Designing an antibody against Listeria innocua lin0497

The binder covers two helical stretches and the short loop between them on UPF0291 protein lin0497 from Listeria innocua serovar 6a. This surface mixes charged side chains, exposed backbone and hydrophobic patches.

Target sequence: MKLLLKNINELAAKQKSEGLTAFEKERQAALRQEYLKKIRGTVQDNLHHVTIIDPLGDDVTPKKLKEIQAELRG

Starting antibody Fv: VH: QVQLVQSGAEVKKPGSSVKVSCKASGGSFRDYVISWVRQAPGQGLEYLGYIDPAFGITRYNQKFKGRVTITADKSTSTAYMELSSLRSEDTAVYYCARTDVGTPGSPEDFYWGQGTMVTVSS VL: DVVMTQSPLSLPVTLGQPASISCRSSQSLLDSNGNNQLYWFQQRPGQSPRRLIYKASNRFSGVPDRFSGSGSGTDFTLKISRVEAEDVGVYYCMQQIETPLTFGQGTKLEIK

Backbone model:
Amino acid sequence: MKLLLKNINELAAKQKSEGLTAFEKERQAALRQEYLKKIRGTVQDNLHHVTIIDPLGDDVTPKKLKEIQAELRG
Amino acid sequence: QVQLVQSGAEVKKPGSSVKVSCKASGGSFRDYVISWVRQAPGQGLEYLGYIDPAFGITRYNQKFKGRVTITADKSTSTAYMELSSLRSEDTAVYYCARTDVGTPGSPEDFYWGQGTMVTVSS
Amino acid sequence: DVVMTQSPLSLPVTLGQPASISCRSSQSLLDSNGNNQLYWFQQRPGQSPRRLIYKASNRFSGVPDRFSGSGSGTDFTLKISRVEAEDVGVYYCMQQIETPLTFGQGTKLEIK
């Protein structure tokens, strides 16, 4: 994650100051896609651990979230 | 000094495949890509595609998609280009080229290999 | 694909005289930072191409100062201020604004 962001930031800085070659544009696109995949996966991992309990102790986790959680386990 | 050393000349029959190697030695520790370019006898330069070994990116000229495969072995600093289903019009000198990438403020570098003659004949 | 067109295709020159080679692209080679993604290469007889100019006007390390590049957008020029015998060969322009990379047809420089 740290190295991925470092490379993305270096290419963005180069683009702004010097411009990018076709090869560097392709690398930039690939790294941004990889970064988005990692963020999306982290969000999805956190979602399958979420249970929402109301003040009366009842599980009110939304049905759609429970379905997603069942799919990830299964 | 960066040097790109390619494998030796090859004579192939139509319908076969050829795999050319390109080993990089010397020079800087910069990140790089390896491109492949060919030149038929008496003709100009034609781009085949490239590999960015650090991030596993390959791209091919649409003209050659399906016949060309570009790979690299980072531990030996060697890139490979394989061209399949050879035809007589694939007779050419095949060059690898190295371009350093990704470093702000550094001058661009561009290095050519010595070329590999591939002759396709019956 | 970006089409690259060189002129002249053949250029006989007397030793010690200047030479000028034109390269024109089918679309602008300016990137978002205002740099031209245009490169020049020299190919001496029987040799592989050799780097000369990057980003339209910058000499690669080891290239003699008699070589210079100029131009912007779609119109570029390579100049040799005083041609030497070792300058014989074919000169190619190349764009690096998009893939596939494309080359001009080449300009063959000869000594008269």
């Amino acid at each position: 994650m740290k190295l991925l962001l470092k490379n993305i930031n270096e290419l963005a800085a180069k683009q702004k100051s010097e411009g990018l070659t076709a090869f560097e544009k392709e690398r930039q696109a690939a790294l941004r896609q990889e970064y988005l995949k990692k963020i999306r996966g982290t969000v999805q991992d956190n979602l399958h651990h979420v249970t929402i309990i109301d003040p009366l102790g009842d599980d009110v986790t939304p049905k759609k979230l429970k379905e997603i959680q069942a799919e990830l386990r299964g | 000094q960066v040097q790109l050393v390619q494998s030796g000349a090859e004579v192939k029959k139509p319908g076969s495949s050829v795999k050319v190697s390109c080993k990089a030695s010397g020079g800087s520790f910069r990140d790089y890509v390896i491109s492949w370019v060919r030149q038929a006898p008496g003709q100009g330069l034609e781009y085949l595609g490239y590999i960015d070994p650090a991030f596993g990116i390959t791209r091919y000229n649409q003209k050659f998609k399906g016949r060309v495969t570009i790979t690299a072995d980072k531990s030996t600093s060697t890139a490979y280009m394989e061209l399949s289903s050879l035809r007589s019009e694939d007779t050419a000198v095949y060059y690898c080229a190295r371009t350093d990438v990704g470093t702000p403020g550094s001058p661009e570098d561009f290095y050519w290999g010595q070329g590999t003659m591939v002759t396709v004949s019956s | 694909d970006v089409v690259m067109t060189q002129s002249p295709l053949s250029l006989p020159v007397t030793l010690g005289q200047p030479a000028s080679i034109s390269c024109r692209s089918s679309q602008s080679l300016l990137d978002s930072n205002g740099n031209n993604q245009l490169y020049w290469f020299q190919q001496r007889p029987g040799q592989s191409p050799r780097r000369l100019i990057y980003k339209a006007s910058n000499r690669f390390s080891g290239v003699p100062d008699r070589f210079s590049g100029s131009g912007s957008g779609t119109d570029f020029t390579l100049k040799i201020s005083r041609v030497e015998a070792e300058d014989v060969g074919v000169y190619y322009c190349m764009q690096q604004i998009e893939t596939p990379l494309t080359f001009g047809q080449g300009t063959k420089l000869e000594i008269k």

All structures and outcomes here are computed rather than measured, so read every effect on binding as a prediction. Numbering runs sequentially along each chain. Antibody residues are marked heavy or light, and all others belong to the target.

At the start, heavy Val33, heavy Tyr50 and light Gln96 help surround target Phe23. Heavy Asp52 and heavy Arg59 form salt bridges with Arg27 and Glu26, respectively, while CDR-L1 meets the backbone around Glu18.

1. Q: Should I expect light Gln96Phe + light Ile97Leu to boost binding?
A: Yes, a slight boost is predicted, and this becomes the running best. Both CDR-L3 positions keep their backbone hydrogen bonds, to Ala22 and Lys25. The new ring also rests against Ala22, besides Thr21 and Phe23. Fuller packing may help, though neither replacement is tested alone.

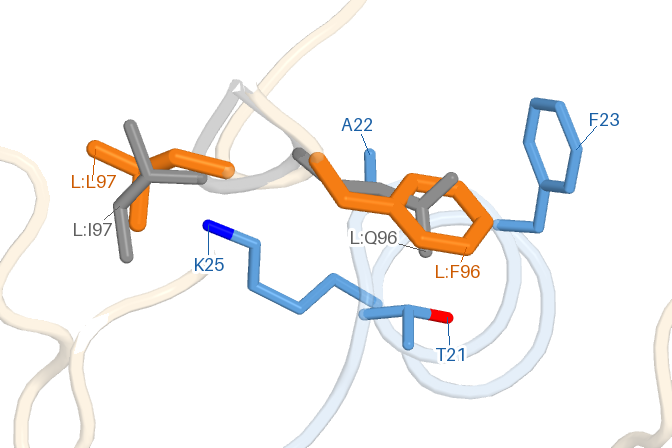
Light Gln96Phe + light Ile97Leu near Thr21, Ala22, Phe23 and Lys25, with old side chains gray, new ones orange and target residues blue. Throughout, dashed lines are the polar contacts of just the one model drawn; the text follows the consensus of the predictions, so the two can differ.

2. Q: Would swapping the running best for heavy Asp100Thr + heavy Gly102Tyr + heavy Glu108Asp improve binding?
A: No, a setback is predicted. In CDR-H3, the tyrosine lies against Glu10 and Lys14, while the threonine only grazes Glu24. The new aspartate pairs with Lys14 but sits near the like-charged Glu24. Heavy Pro104 loses Lys14 and heavy Gly105 loses its hydrogen bond to Glu18, so the added contacts may come at the expense of the loop's fit.

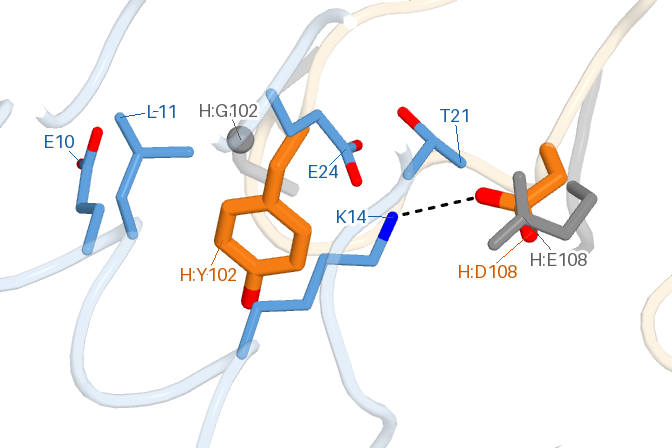
Heavy Gly102Tyr + heavy Glu108Asp with target Glu10, Lys14 and Glu24.

3. Q: Does heavy Thr103Glu compromise binding?
A: No, predicted binding is about the same, and the running best stays. This CDR-H3 threonine only brushes Lys14. The glutamate lies near Glu10, but any repulsion appears small or offset.

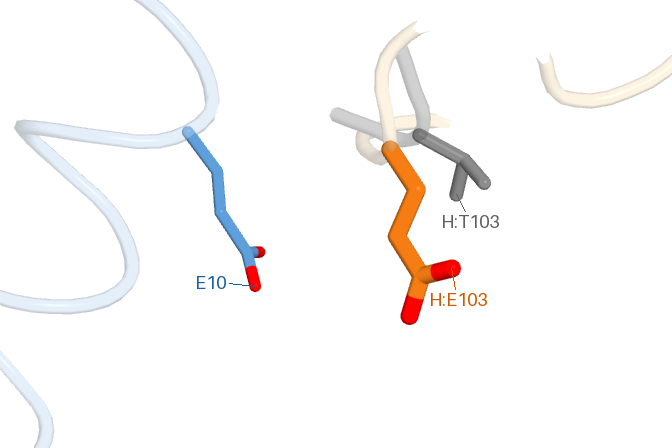
Heavy Thr103Glu beside target Glu10.

4. Q: How would binding shift if the binder took on light Asn33Trp?
A: It is predicted to weaken, so the replacement is dropped. This CDR-L1 position trades contact with Glu18 for packing and hydrogen bonds at Gln15 and Lys16. Elsewhere, heavy-chain contacts with Glu10, Phe23 and Glu24 disappear, suggesting that the bulky ring shifts how the antibody sits.

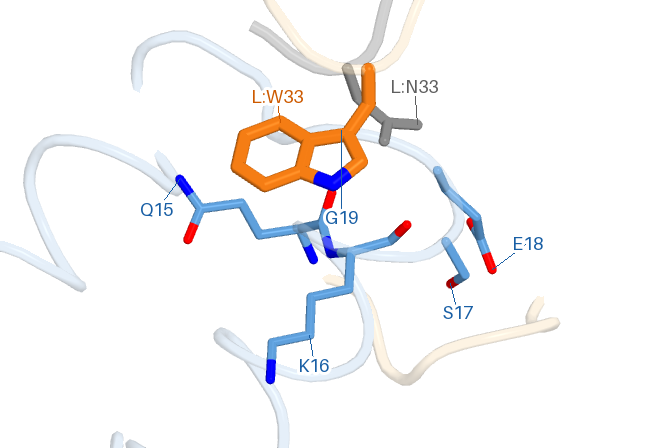
Light Asn33Trp with target Gln15 through Gly19.

5. Q: With light Phe96His + light Glu98Gln, is binding tightened or loosened?
A: Seemingly neither, as modelled, and the running best stands. Histidine keeps the ring contacts with Thr21, Ala22 and Phe23 and the backbone bond to Ala22, which may explain the tie. Light position 98 hardly reaches Ala22 in either form.

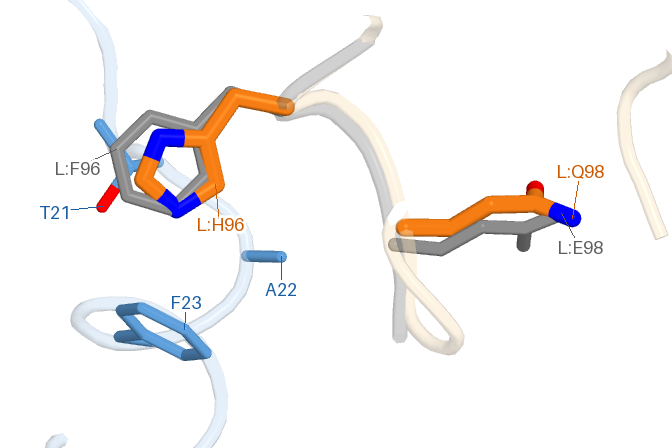
Light Phe96His + light Glu98Gln with target Thr21, Ala22 and Phe23.

6. Q: Up, down or flat: how does light Gln37Trp + light Phe96Asp + light Thr99Leu affect binding?
A: Slightly up in the prediction, and all three carry forward. In CDR-L1, tryptophan exchanges a hydrogen bond to the Leu20 backbone for broad contact across Gly19, Leu20 and Thr21. Aspartate gives up some packing but adds a hydrogen bond to the Ala22 backbone, while leucine spans Ala22, Phe23 and Glu26. Together they may cover the target's loop and the start of the next helix better.

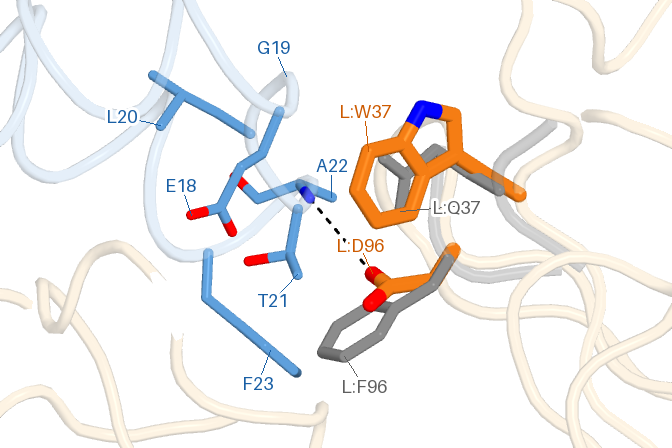
Light Gln37Trp + light Phe96Asp with target Glu18 through Phe23.

7. Q: Should I expect heavy Phe55Pro + heavy Pro104Asn to boost binding?
A: No, a decline is predicted, and neither is kept. The CDR-H2 phenylalanine reaches Asn7, Arg27 and Leu31, spanning both helices, whereas proline reaches only Arg27 and Ala30. In CDR-H3, asparagine loses the hold on Lys14 and finds no steady partner. Either loss could matter.

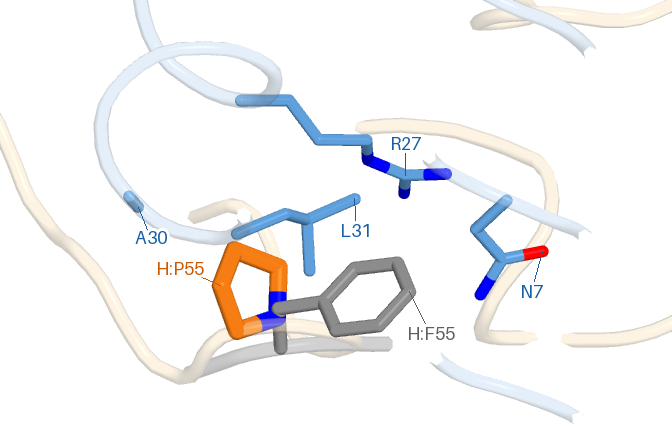
Heavy Phe55Pro with target Asn7, Arg27, Ala30 and Leu31.

8. Q: Would swapping the running best for heavy Tyr50Ile + heavy Thr103Ser + light Leu97Ile improve binding?
A: Yes, a slight computed improvement makes this the running best. Heavy Ile50 keeps Phe23 but releases Glu26, and heavy Asp52 and heavy Ile57 now meet Phe23 as heavy Thr99 and light Leu101 leave it. The smaller side chain may let CDR-H2 settle around that ring, though its effect is not isolated. The serine only skims Glu10 and Lys14, and the restored light Ile97 keeps the backbone bond to Lys25.

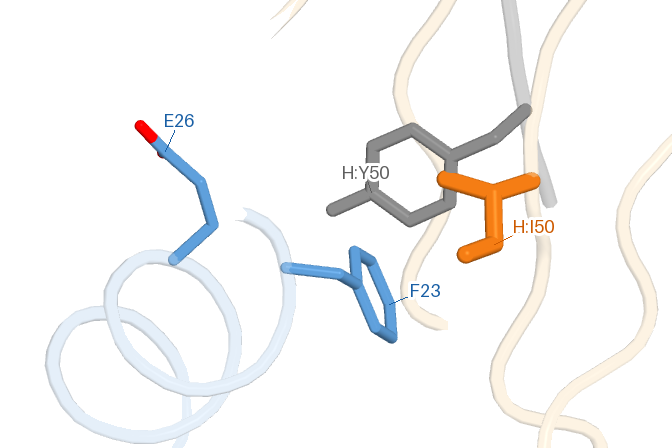
Heavy Tyr50Ile with target Phe23 and Glu26.

9. Q: Does heavy Val33Met + heavy Gly102His + light Glu98Asp compromise binding?
A: No, modelled binding holds about level, so the running best is unchanged. The CDR-H1 methionine keeps Phe23 and adds Arg27, while the histidine loses the backbone hydrogen bond to Glu24. These effects may cancel. Light position 98 remains at the fringe of Ala22.

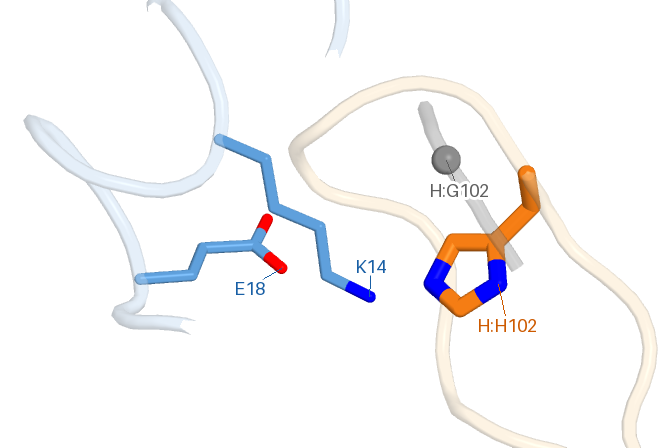
Heavy Gly102His near target Lys14 and Glu18, with the old binder laid onto the new pose.

10. Q: How would binding shift with heavy Ile57Met + heavy Glu108Asp + light Trp37Asn?
A: It is predicted to weaken sharply, and the variant is discarded. Beforehand, heavy Ile57 touches Phe23, Arg27, Ala30 and Leu31, light Trp37 covers the target's loop, and heavy Glu108 scarcely meets Lys14. Disturbed packing is a plausible cause, but the variant has no reliable bound structure to inspect.

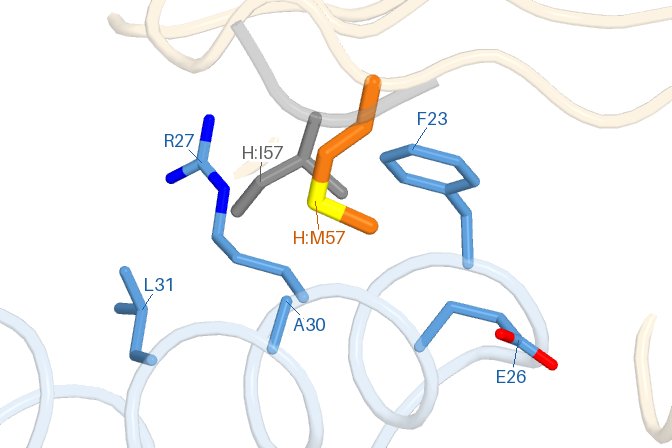
Heavy Ile57Met with target Phe23, Arg27, Ala30 and Leu31.

11. Q: With heavy Arg59His + heavy Gly102His, is binding tightened or loosened?
A: Neither, by the look of the prediction, and the running best stays. Heavy His59 in CDR-H2 still touches Phe23 but lacks the salt bridge to Glu26, and heavy His102 again loses the bond to Glu24. Neither polar link appears essential.

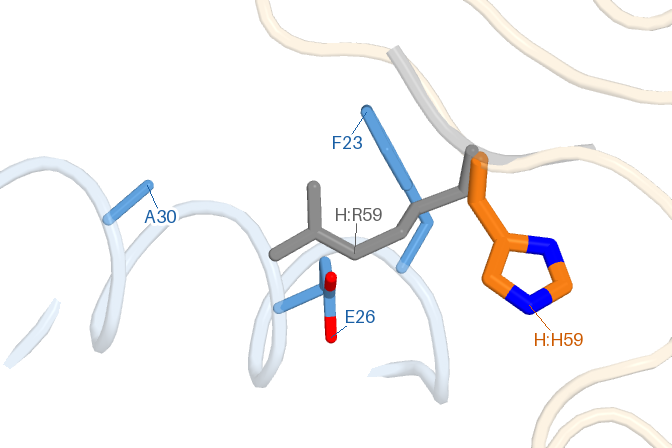
Heavy Arg59His with target Phe23, Glu26 and Ala30.

12. Q: Up, down or flat: how does heavy Val33Trp + heavy Gly102Asp + light Asp96Tyr affect binding?
A: Far down in the prediction, so nothing carries forward. The old residues contact Phe23, Glu24 and the Thr21–Ala22 stretch, respectively, but the variant cannot be placed with confidence. Large rings might crowd the Phe23 site, and aspartate might repel Glu24. Light position 96 accepts rings in steps 1 and 5, so size there is not an obvious culprit.

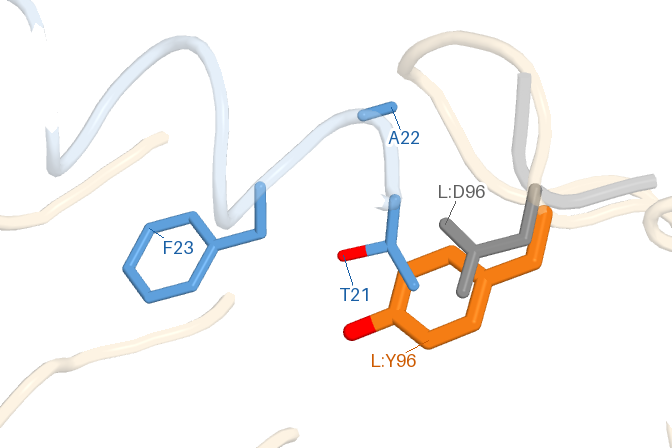
Light Asp96Tyr with target Thr21, Ala22 and Phe23.

13. Q: Should I expect heavy Phe55Tyr + heavy Gly102Tyr + light Trp37Tyr to boost binding?
A: No, a steep decline is predicted, and the running best remains. By now heavy Phe55 nestles among Leu3, Leu4, Asn7 and Leu31, a largely oily patch where a hydroxyl could be costly to bury. The other replacements put the Glu24 bond and the packing from Gly19 to Thr21 at risk. With no dependable pose, these remain guesses.

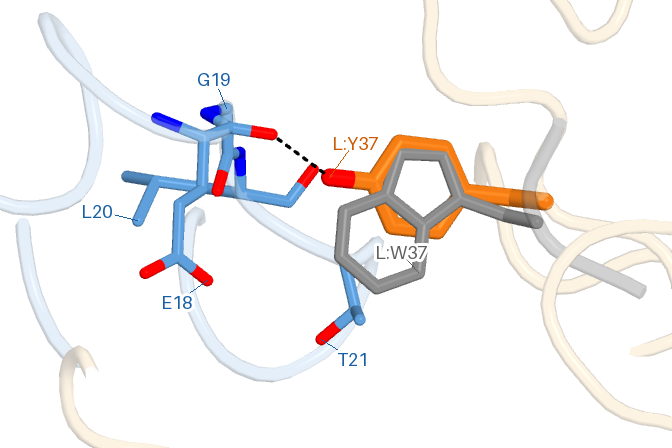
Light Trp37Tyr with target Glu18 through Thr21.

14. Q: Would swapping the running best for heavy Ser106Arg improve binding?
A: Yes, an improvement is predicted, and it becomes the running best. Neither side chain at this CDR-H3 position touches the target steadily, so contacts do not explain the gain. A change in loop shape or longer-range attraction to the target's glutamates is possible.

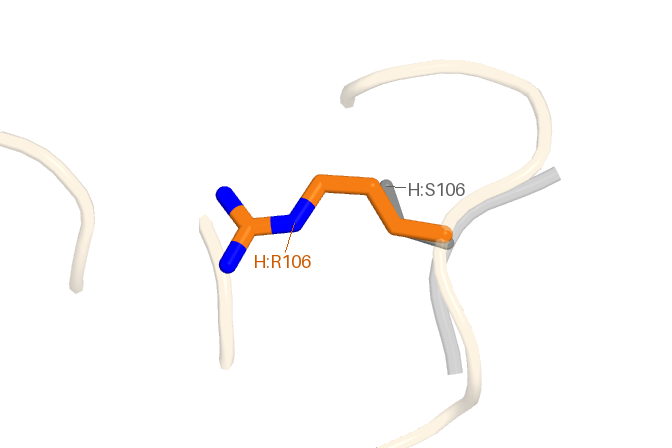
Heavy Ser106Arg, with no target residue close enough to draw.

The overall best is the design from step 14, carrying heavy Tyr50Ile + heavy Thr103Ser + heavy Ser106Arg + light Gln37Trp + light Gln96Asp + light Thr99Leu. Its predicted binding is far better than the starting design's, with moderate confidence in the modelled interface.

Final sequence: VH: QVQLVQSGAEVKKPGSSVKVSCKASGGSFRDYVISWVRQAPGQGLEYLGIIDPAFGITRYNQKFKGRVTITADKSTSTAYMELSSLRSEDTAVYYCARTDVGSPGRPEDFYWGQGTMVTVSS VL: DVVMTQSPLSLPVTLGQPASISCRSSQSLLDSNGNNWLYWFQQRPGQSPRRLIYKASNRFSGVPDRFSGSGSGTDFTLKISRVEAEDVGVYYCMQDIELPLTFGQGTKLEIK

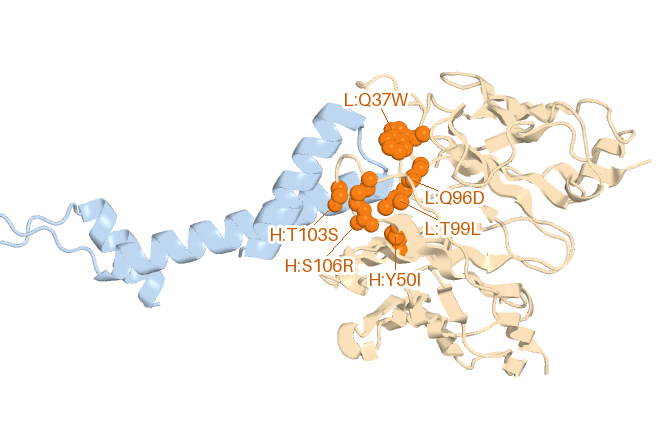
The whole final complex, with the target pale blue, the binder pale orange and side chains that differ from the start as orange spheres.

For this target, the predictions favor a snug, largely aliphatic surround for Phe23, built from heavy Val33, heavy Ile50, heavy Ile57 and light Leu99. On one side, they favor heavy Phe55 on the leucine patch and acidic heavy Asp52 against Arg27. On the other, they favor the broad ring of light Trp37 across the loop, with light Asn33, light Asn35 and light Asp96 bonding to target backbone. In CDR-H3, they favor heavy Pro104 against the first helix, the heavy Gly105 backbone bond to Glu18, and arginine at heavy position 106, the only gain traced to a single replacement.

The predictions argue against tryptophan at light position 33. They also disfavor the combinations that replace heavy Phe55, heavy Ile57 or light Trp37, or that bring tryptophan to heavy position 33 or tyrosine or aspartate to heavy position 102, although none of those replacements can be blamed alone.